The binder covers a mostly helical surface of its target, a cyanobacterial AdoMet activation domain-containing protein. Leucines lie among charged and polar side chains on this surface, and the target's N-terminus and short loops border it. The binder is a nanobody of 117 residues.

Target sequence: MTQRTPQNLNIRPLAPYEDRLLNALAFFRTQRQPENQAHHCLSMYLRQSEARIMGEVGFYARLVGMEPWEFLELLYQDGDRAEALIQEATGSGVKETFES

Starting nanobody sequence: QVQLQESGGGLVQAGGSLRLSCKASGISVSDLSTTWYRQAPGKERELVALITPNGWTLTVDSVKGRFTISRDNVQNTVYLEMNNLKPEDTAVYYCNAFLKSTKTIYWGQGTQVTVSS

Predicted structure:
Amino acid sequence: MTQRTPQNLNIRPLAPYEDRLLNALAFFRTQRQPENQAHHCLSMYLRQSEARIMGEVGFYARLVGMEPWEFLELLYQDGDRAEALIQEATGSGVKETFES
Amino acid sequence: QVQLQESGGGLVQAGGSLRLSCKASGISVSDLSTTWYRQAPGKERELVALITPNGWTLTVDSVKGRFTISRDNVQNTVYLEMNNLKPEDTAVYYCNAFLKSTKTIYWGQGTQVTVSS
């Protein structure tokens, strides 16, 4: 039972035109390797989107009674539990009654 | 047939310690994401600590450094070790568990913790 750590992504192939665009971008951006260019593109998108992503994380964190960074980590370590906590807090699921 | 049974609550003086237990039957605690909640009279229930199946733990700011959640797979029990207890920690403490494979939530019946000044 091991806590989650970063792993290589295993993603399906891009559409043919997207694949050509990535290859061309890798050429122009001096990465030369489409894999390195794809990693750079994803990293830049995430960095540029950080405020927007953390805004959503923070909203749900407050809803379930956590700090934003704690909920970010819970999402990473156990997304199904995170979803269940949201459902409990919003009342979207039927609460089980305790049995005696 | 899954049941959770809390124990270990009681009356303790401020500054004291207690260890709560949440013993599971009918399921392994290693498959559960377990949360301790507490509810004081007249207040909403609040999350206190959480442990995931992969062993990641969280404690909320109000109890950070004082409470520790842990799991014993042999005894099939999740613990909440509470140190340096304060009157504001007085509440009924509930064990709540989530089973990922069935997306089912289980609740214990609660155990009373009373911290006197």

Every structure and every effect on binding described here is computed, and none has been measured. Residues are numbered sequentially along each chain, not by an antibody numbering scheme.

In the starting model, the nanobody's CDR2 lies over target residues L74, Q77 and D78 and reaches the N-terminus. CDR1 and CDR3 meet at the target's R81, while the framework touches its L85 and E88. Each round mutates the current lead, meaning the best design so far, and is compared with it.

## Round 1: F98L

F98, in the nanobody's CDR3, packs against D80, R81 and A84 of the target. Exchanging its ring for a leucine makes predicted affinity rise, and F98L joins the lead.

L98 keeps the contacts with D80 and R81 but lets go of A84. Elsewhere in the binder, S33 trades packing on R81 for hydrogen bonds to it, Y37 packs against the target's E88, and K100 no longer packs on D80. The smaller side chain may give R81 room to settle among polar partners, although an aromatic ring is often a good neighbor for arginine.

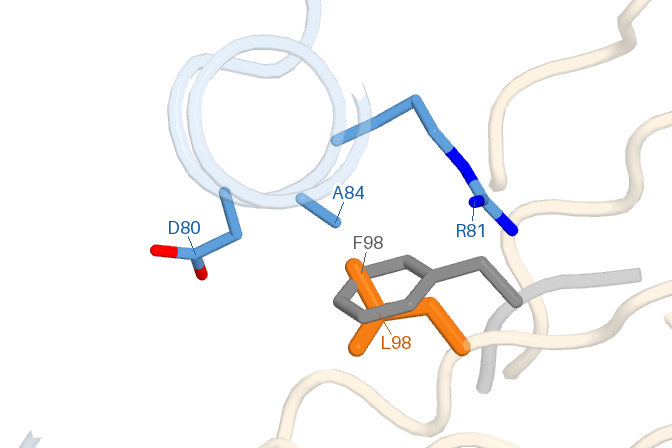
F98L beside target residues D80, R81 and A84, with the old side chain in gray, the new one in orange and the target's residues in blue. Each close-up shows one of several predicted models, with close polar atoms joined by dashes; some don't hold up in repeat predictions, and the text doesn't count them.

## Round 2: T52L

The CDR2 residue T52 rests against the target's D78. With leucine in its place, the design comes out ahead in the prediction and becomes the current lead.

L52 still touches D78 and also reaches L74, Q77 and R81 of the target. The binder's S33 loses a hydrogen bond to D78 but packs on R81 again. Leucine probably fills space that threonine leaves open, lying against the target's leucine and the carbon stems of its polar side chains.

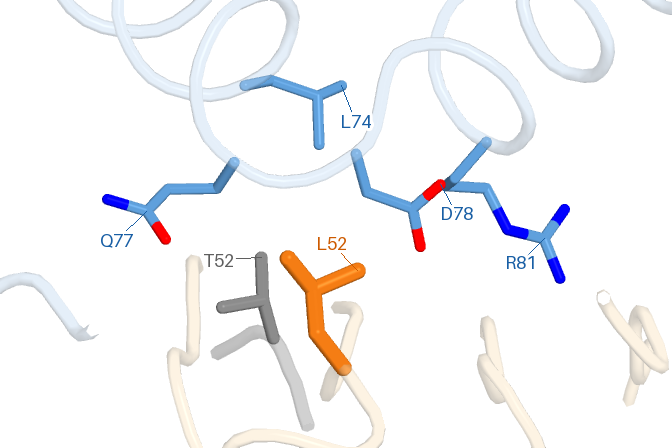
T52L with target residues L74, Q77, D78 and R81.

## Round 3: D31T

D31 in CDR1 has no consistent contact with the target. Mutating it to threonine leaves predicted affinity essentially unchanged, so the lead keeps D31.

T31 finds no partner either. Removing a negative charge might seem useful against a surface rich in acidic residues, but this one is apparently too far away to matter.

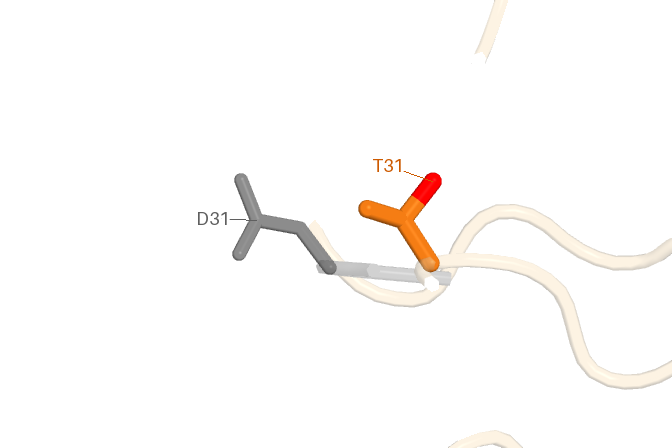
D31T, with no target residue near enough to be drawn.

## Round 4: L50Y

L50, in CDR2, makes a hydrophobic contact with the target's L74. The mutation L50Y is expected to reduce affinity sharply and is not adopted.

The variant cannot be placed on the target with confidence, so its contacts cannot be read. A plausible explanation is that the site suits a compact, nonpolar side chain and cannot accommodate a rigid ring tipped with a hydroxyl.

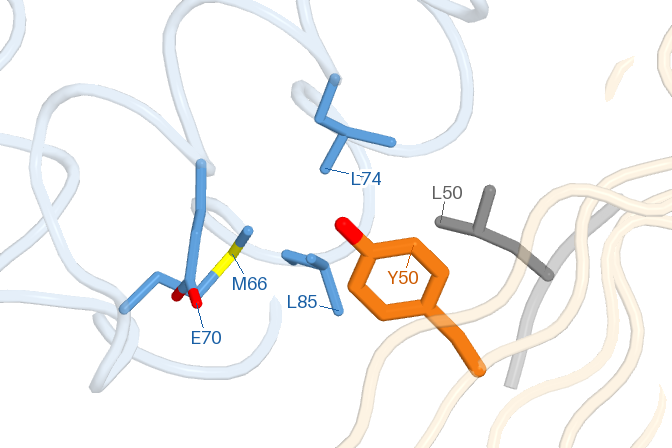
L50Y with target residues M66, E70, L74 and L85.

## Round 5: K100S

In the current lead, K100 of CDR3 forms salt bridges with the target's D78 and D80. When serine replaces it, predicted affinity rises, and K100S is carried forward.

S100 hydrogen-bonds to D80 and packs against it, while the binder's N54 regains contact with the target's T2. Exposed salt bridges often contribute less than they appear to, because the charges must shed water and a flexible lysine must be held still. A short serine may engage D80 at lower cost.

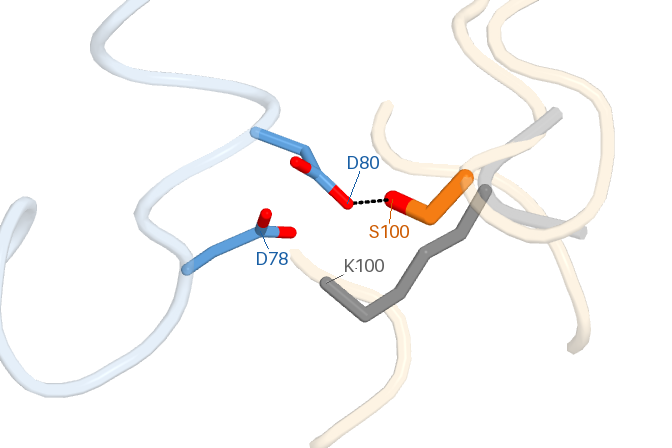
K100S with target residues D78 and D80.

## Round 6: T34Q, N54L and G55P

T34 in CDR1 only grazes the target's R81, and G55 in CDR2 only grazes its Q3. The binder's N54 is more involved, packing on T2 and Q3 and hydrogen-bonding to Q77. The combination of T34Q, N54L and G55P comes out behind in the prediction, and the lead stands.

Q34 remains at the fringe of R81, L54 just brushes T2, and P55 just brushes M1. The binder's T35 exchanges its hydrogen bond to R81 for packing, and its K103 stops packing on D80. New contacts from L47 to the target's M66 and from L50 to R81 evidently do not compensate. Losing the asparagine's interactions is a likely cost, but proline could also strain the loop, and this round cannot separate the causes.

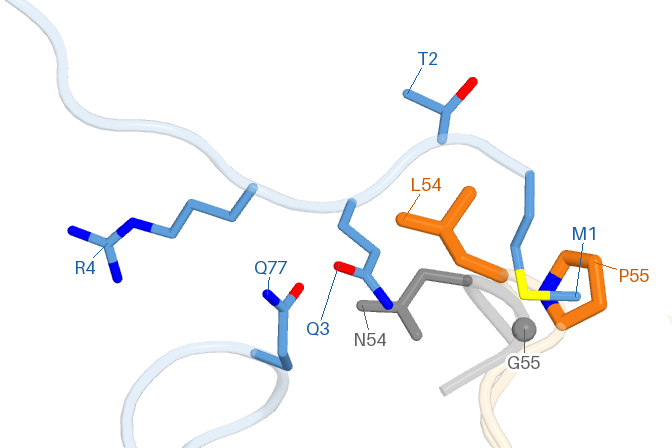
N54L and G55P with target residues M1, T2, Q3, R4 and Q77.

## Round 7: T35V, P53A and G55T

The CDR1 residue T35 hydrogen-bonds to the target's R81. In CDR2, P53 lightly touches the target's M1 and D78, and G55 lightly touches Q3. Together, T35V, P53A and G55T are expected to enhance affinity, and all three enter the lead.

V35 packs against R81, A53 packs against M1, and T55 stays marginal to Q3. The backbone of the binder's N96 gains a hydrogen bond to R81. Valine may suit the arginine's carbon stem while other groups satisfy its charged tip, and removing proline may let CDR2 fit the N-terminus more closely. The credit belongs to the set, since none of these mutations is tested alone.

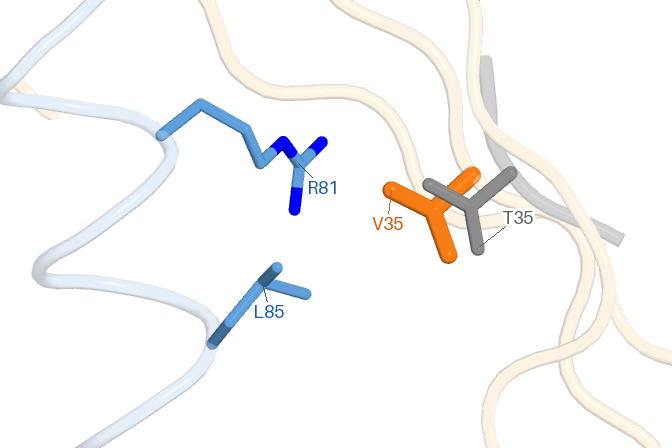
T35V with target residues R81 and L85.

## Round 8: N54L

The binder's N54 now packs on target residues M1, T2 and Q3 and retains its hydrogen bond to Q77. With N54L as the only mutation, predicted affinity falls, and asparagine stays.

L54 keeps only the contact with M1. Leucine is close to asparagine in size but has no side-chain group that can form a hydrogen bond, which suggests that this polar corner needs the amide. The same loss may account for part of the result in round 6.

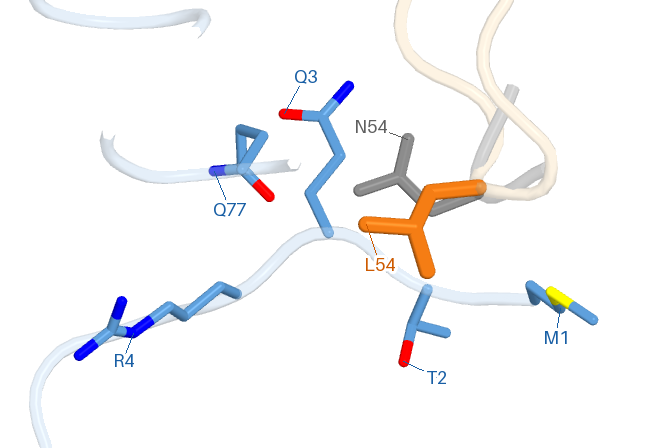
N54L with target residues M1, T2, Q3, R4 and Q77.

## Round 9: L52F

L52 of CDR2 sits among the target's L74, Q77, D78 and R81. Phenylalanine here puts the design far behind in the prediction, so the lead retains leucine.

F52 touches only L74 and D78. Its neighbors are disturbed too: S33 no longer packs on R81, and N54 withdraws from T2 and Q3. Taken with round 2, this points to a space of limited size, which threonine underfills and a phenyl ring wedges open.

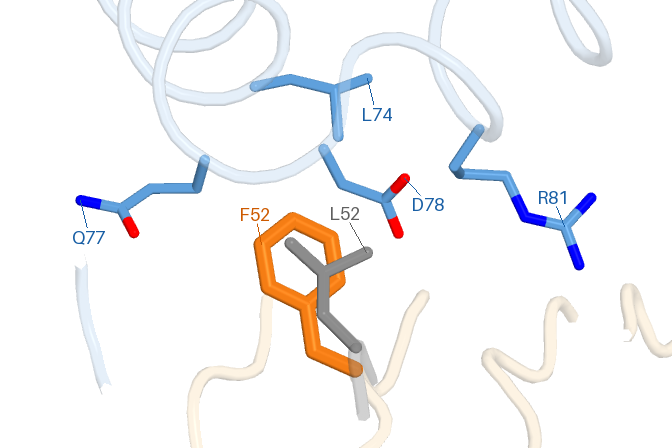
L52F with target residues L74, Q77, D78 and R81.

## Round 10: N54K

N54K places a long, positively charged side chain where the binder's asparagine links the target's first three residues with Q77. The mutation is expected to reduce affinity and is set aside.

K54 hydrogen-bonds to the backbone of Q77 but loses the packing on M1, T2 and Q3. Polarity alone therefore seems insufficient. Asparagine probably suits the site because it can bond to Q77 while lying against the N-terminus, a combination that neither leucine nor lysine reproduces.

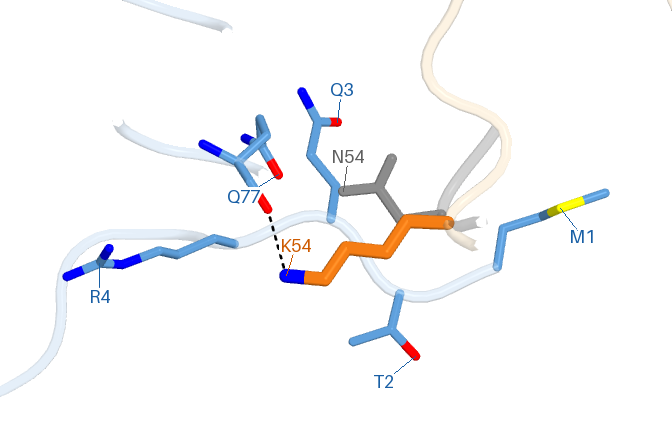
N54K with target residues M1, T2, Q3, R4 and Q77.

## Round 11: L58V

The CDR2 residue L58 packs against the target's M66 and E70. Shortening it to valine makes no clear difference to predicted affinity, and the lead is unchanged.

V58 holds both contacts. In addition, the binder's L47 and L50 now touch M66, and its W56 touches E70. These neighbors appear to make up for whatever the shorter side chain gives away.

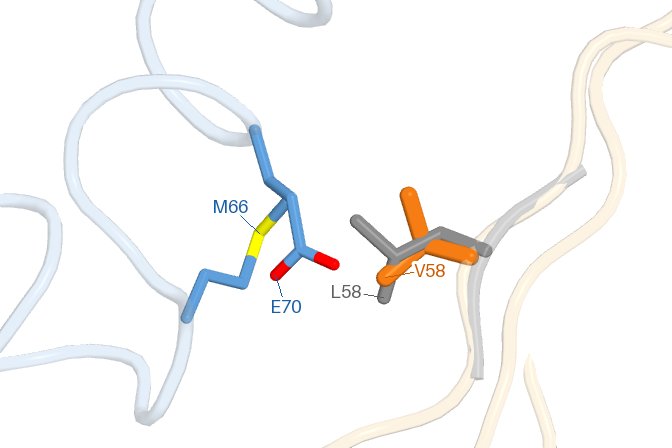
L58V with target residues M66 and E70.

## Round 12: T59E, N96E and A97D

T59 in CDR2 brushes the target's E70. In CDR3, N96 hydrogen-bonds to the target's R81 through both backbone and side chain, and A97 brushes the same arginine. The variant carrying T59E, N96E and A97D comes out about level in the prediction and does not replace the lead.

E96 keeps the backbone hydrogen bond and forms a salt bridge with R81. D97 stays peripheral, E59 has no lasting contact, and the binder's N54 loses its packing on T2. The salt bridge may be worth no more than the hydrogen bond it replaces, or its benefit may be offset by adding negative charge near an acidic surface.

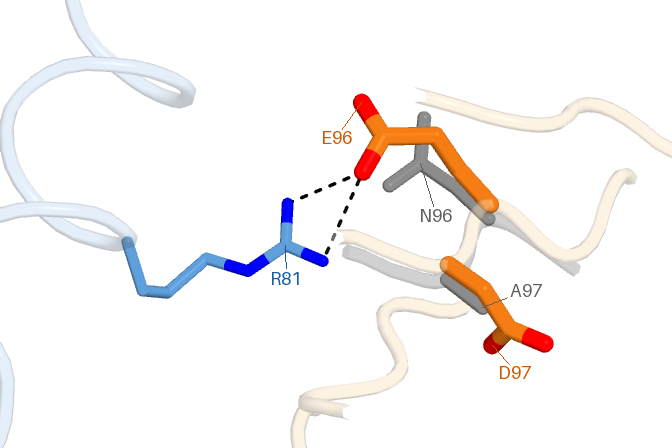
N96E and A97D with target residue R81.

## Round 13: S33I, L58Y and S100D

The binder's S33 packs on and hydrogen-bonds to the target's R81, and S100 does the same with D80. L58 lies against the target's M66 and E70. With S33I, L58Y and S100D together, predicted affinity falls steeply, and none is kept.

No reliable binding arrangement emerges, so any explanation rests on the lead's structure. Isoleucine removes a hydroxyl that serves R81, tyrosine adds bulk near M66, and aspartate brings a like charge close to D80. Any or all of these could be responsible.

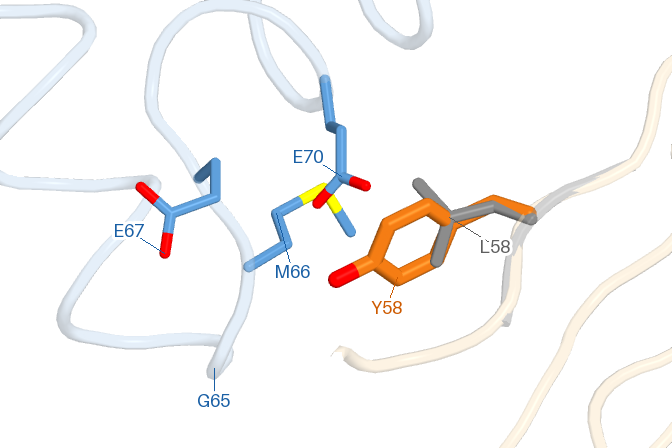
L58Y with target residues G65, M66, E67 and E70, shown with the variant laid onto the earlier design's pose.

## Round 14: N96F, A97V and S100G

These three mutations all lie in CDR3, where N96 hydrogen-bonds to the target's R81, A97 grazes it, and S100 hydrogen-bonds to D80. N96F, A97V and S100G leave the design far behind in the prediction, and the current lead remains.

Again the model gives no trustworthy placement. The variant removes side-chain hydrogen bonds to both R81 and D80, while adding bulk beside the arginine and flexibility to the loop. These are plausible costs, but their individual shares are unknown.

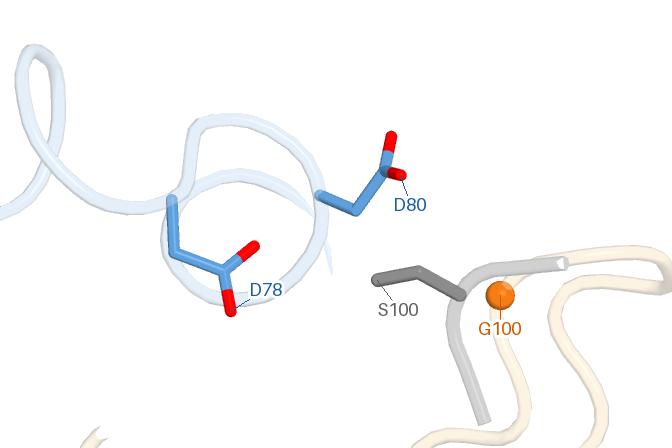
S100G with target residues D78 and D80, shown with the variant laid onto the earlier design's pose.

## Round 15: T34R, A53G and N54L

T34 in CDR1 lies at the edge of the target's R81. In CDR2, A53 packs on the target's M1, and N54 contacts M1, T2, Q3 and Q77. The set T34R, A53G and N54L is expected to reduce affinity greatly and is dropped.

R34 is still marginal to R81, G53 loses hold of the target, and L54 touches only M1. The binder's L47 gains contact with M66, but S33 stops packing on R81, L52 on Q77, and W56 on Q3. The predicted loss is larger than for N54L alone, so T34R, A53G or both probably add to it, perhaps by loosening CDR2 or placing a positive charge near R81.

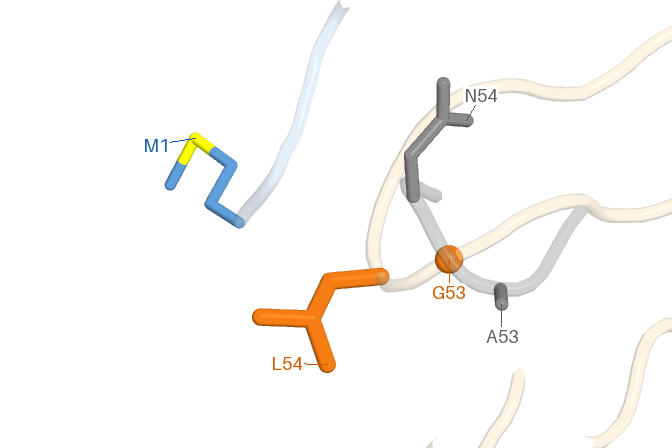
N54L and A53G with target residue M1, shown with the old binder laid onto the new pose.

## Round 16: L58A

L58A trims to a methyl group the CDR2 side chain that rests on the target's M66 and E70. Predicted affinity holds about steady, and the lead keeps L58.

A58 makes only glancing contact with these residues, while the binder's L47 and L50 pack on M66, as they do with valine at this position. Position 58 thus seems to contribute little that its neighbors cannot supply.

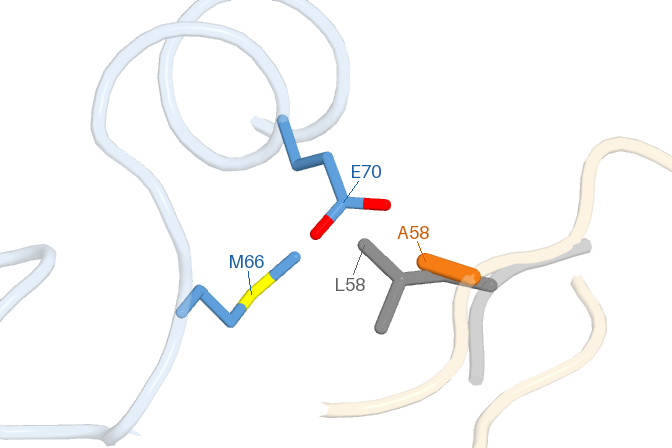
L58A with target residues M66 and E70.

## The final design and what the target favors

The best design overall is the lead established in round 7, carrying T35V, T52L, P53A, G55T, F98L and K100S. It comes out far ahead of the starting nanobody in the prediction, and its interface is modeled with confidence.

Final nanobody sequence: QVQLQESGGGLVQAGGSLRLSCKASGISVSDLSTVWYRQAPGKERELVALILANTWTLTVDSVKGRFTISRDNVQNTVYLEMNNLKPEDTAVYYCNALLSSTKTIYWGQGTQVTVSS

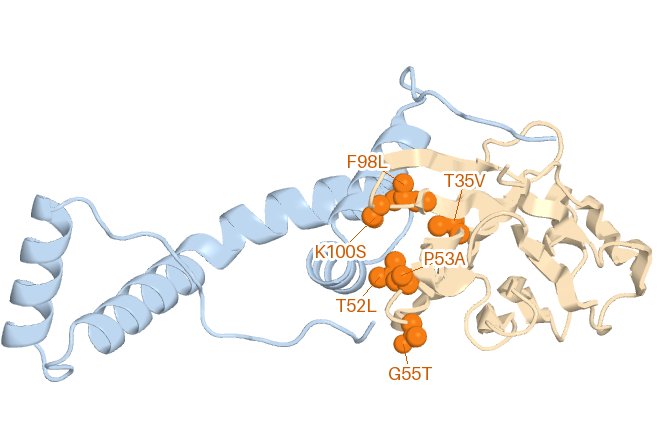
The whole final complex, with the target in pale blue, the binder in pale orange and the side chains that differ from the start as orange spheres.

The predictions favor a binder that surrounds the target's R81 with hydrogen-bonding partners, here S33 and N96, and with modest aliphatic side chains, here V35, L52 and L98. Over the target's L74, they favor leucine at binder positions 50 and 52. Asparagine is preferred at 54, where it joins Q77 to the N-terminus, and serine is preferred to lysine at 100, facing D80.

Other binder residues support the modeled interface but remain untested. W56 packs on the target's Q3, E73, L74 and Q77, L47 rests on L85, and Y37 and W107 lie against E88. R45, K64 and K103 form salt bridges with the target's E88, E70 and D80, respectively. There is more freedom at binder position 31, which accepts threonine, and at 58, which accepts valine or alanine.

The predictions argue against aromatic rings at binder positions 50, 52 and 98, against leucine or lysine at 54, and, less certainly, against combinations that remove the polar side chains serving R81 and D80. Against this target, they favor side chains that fit closely and place hydrogen bonds well over those that simply add bulk or charge.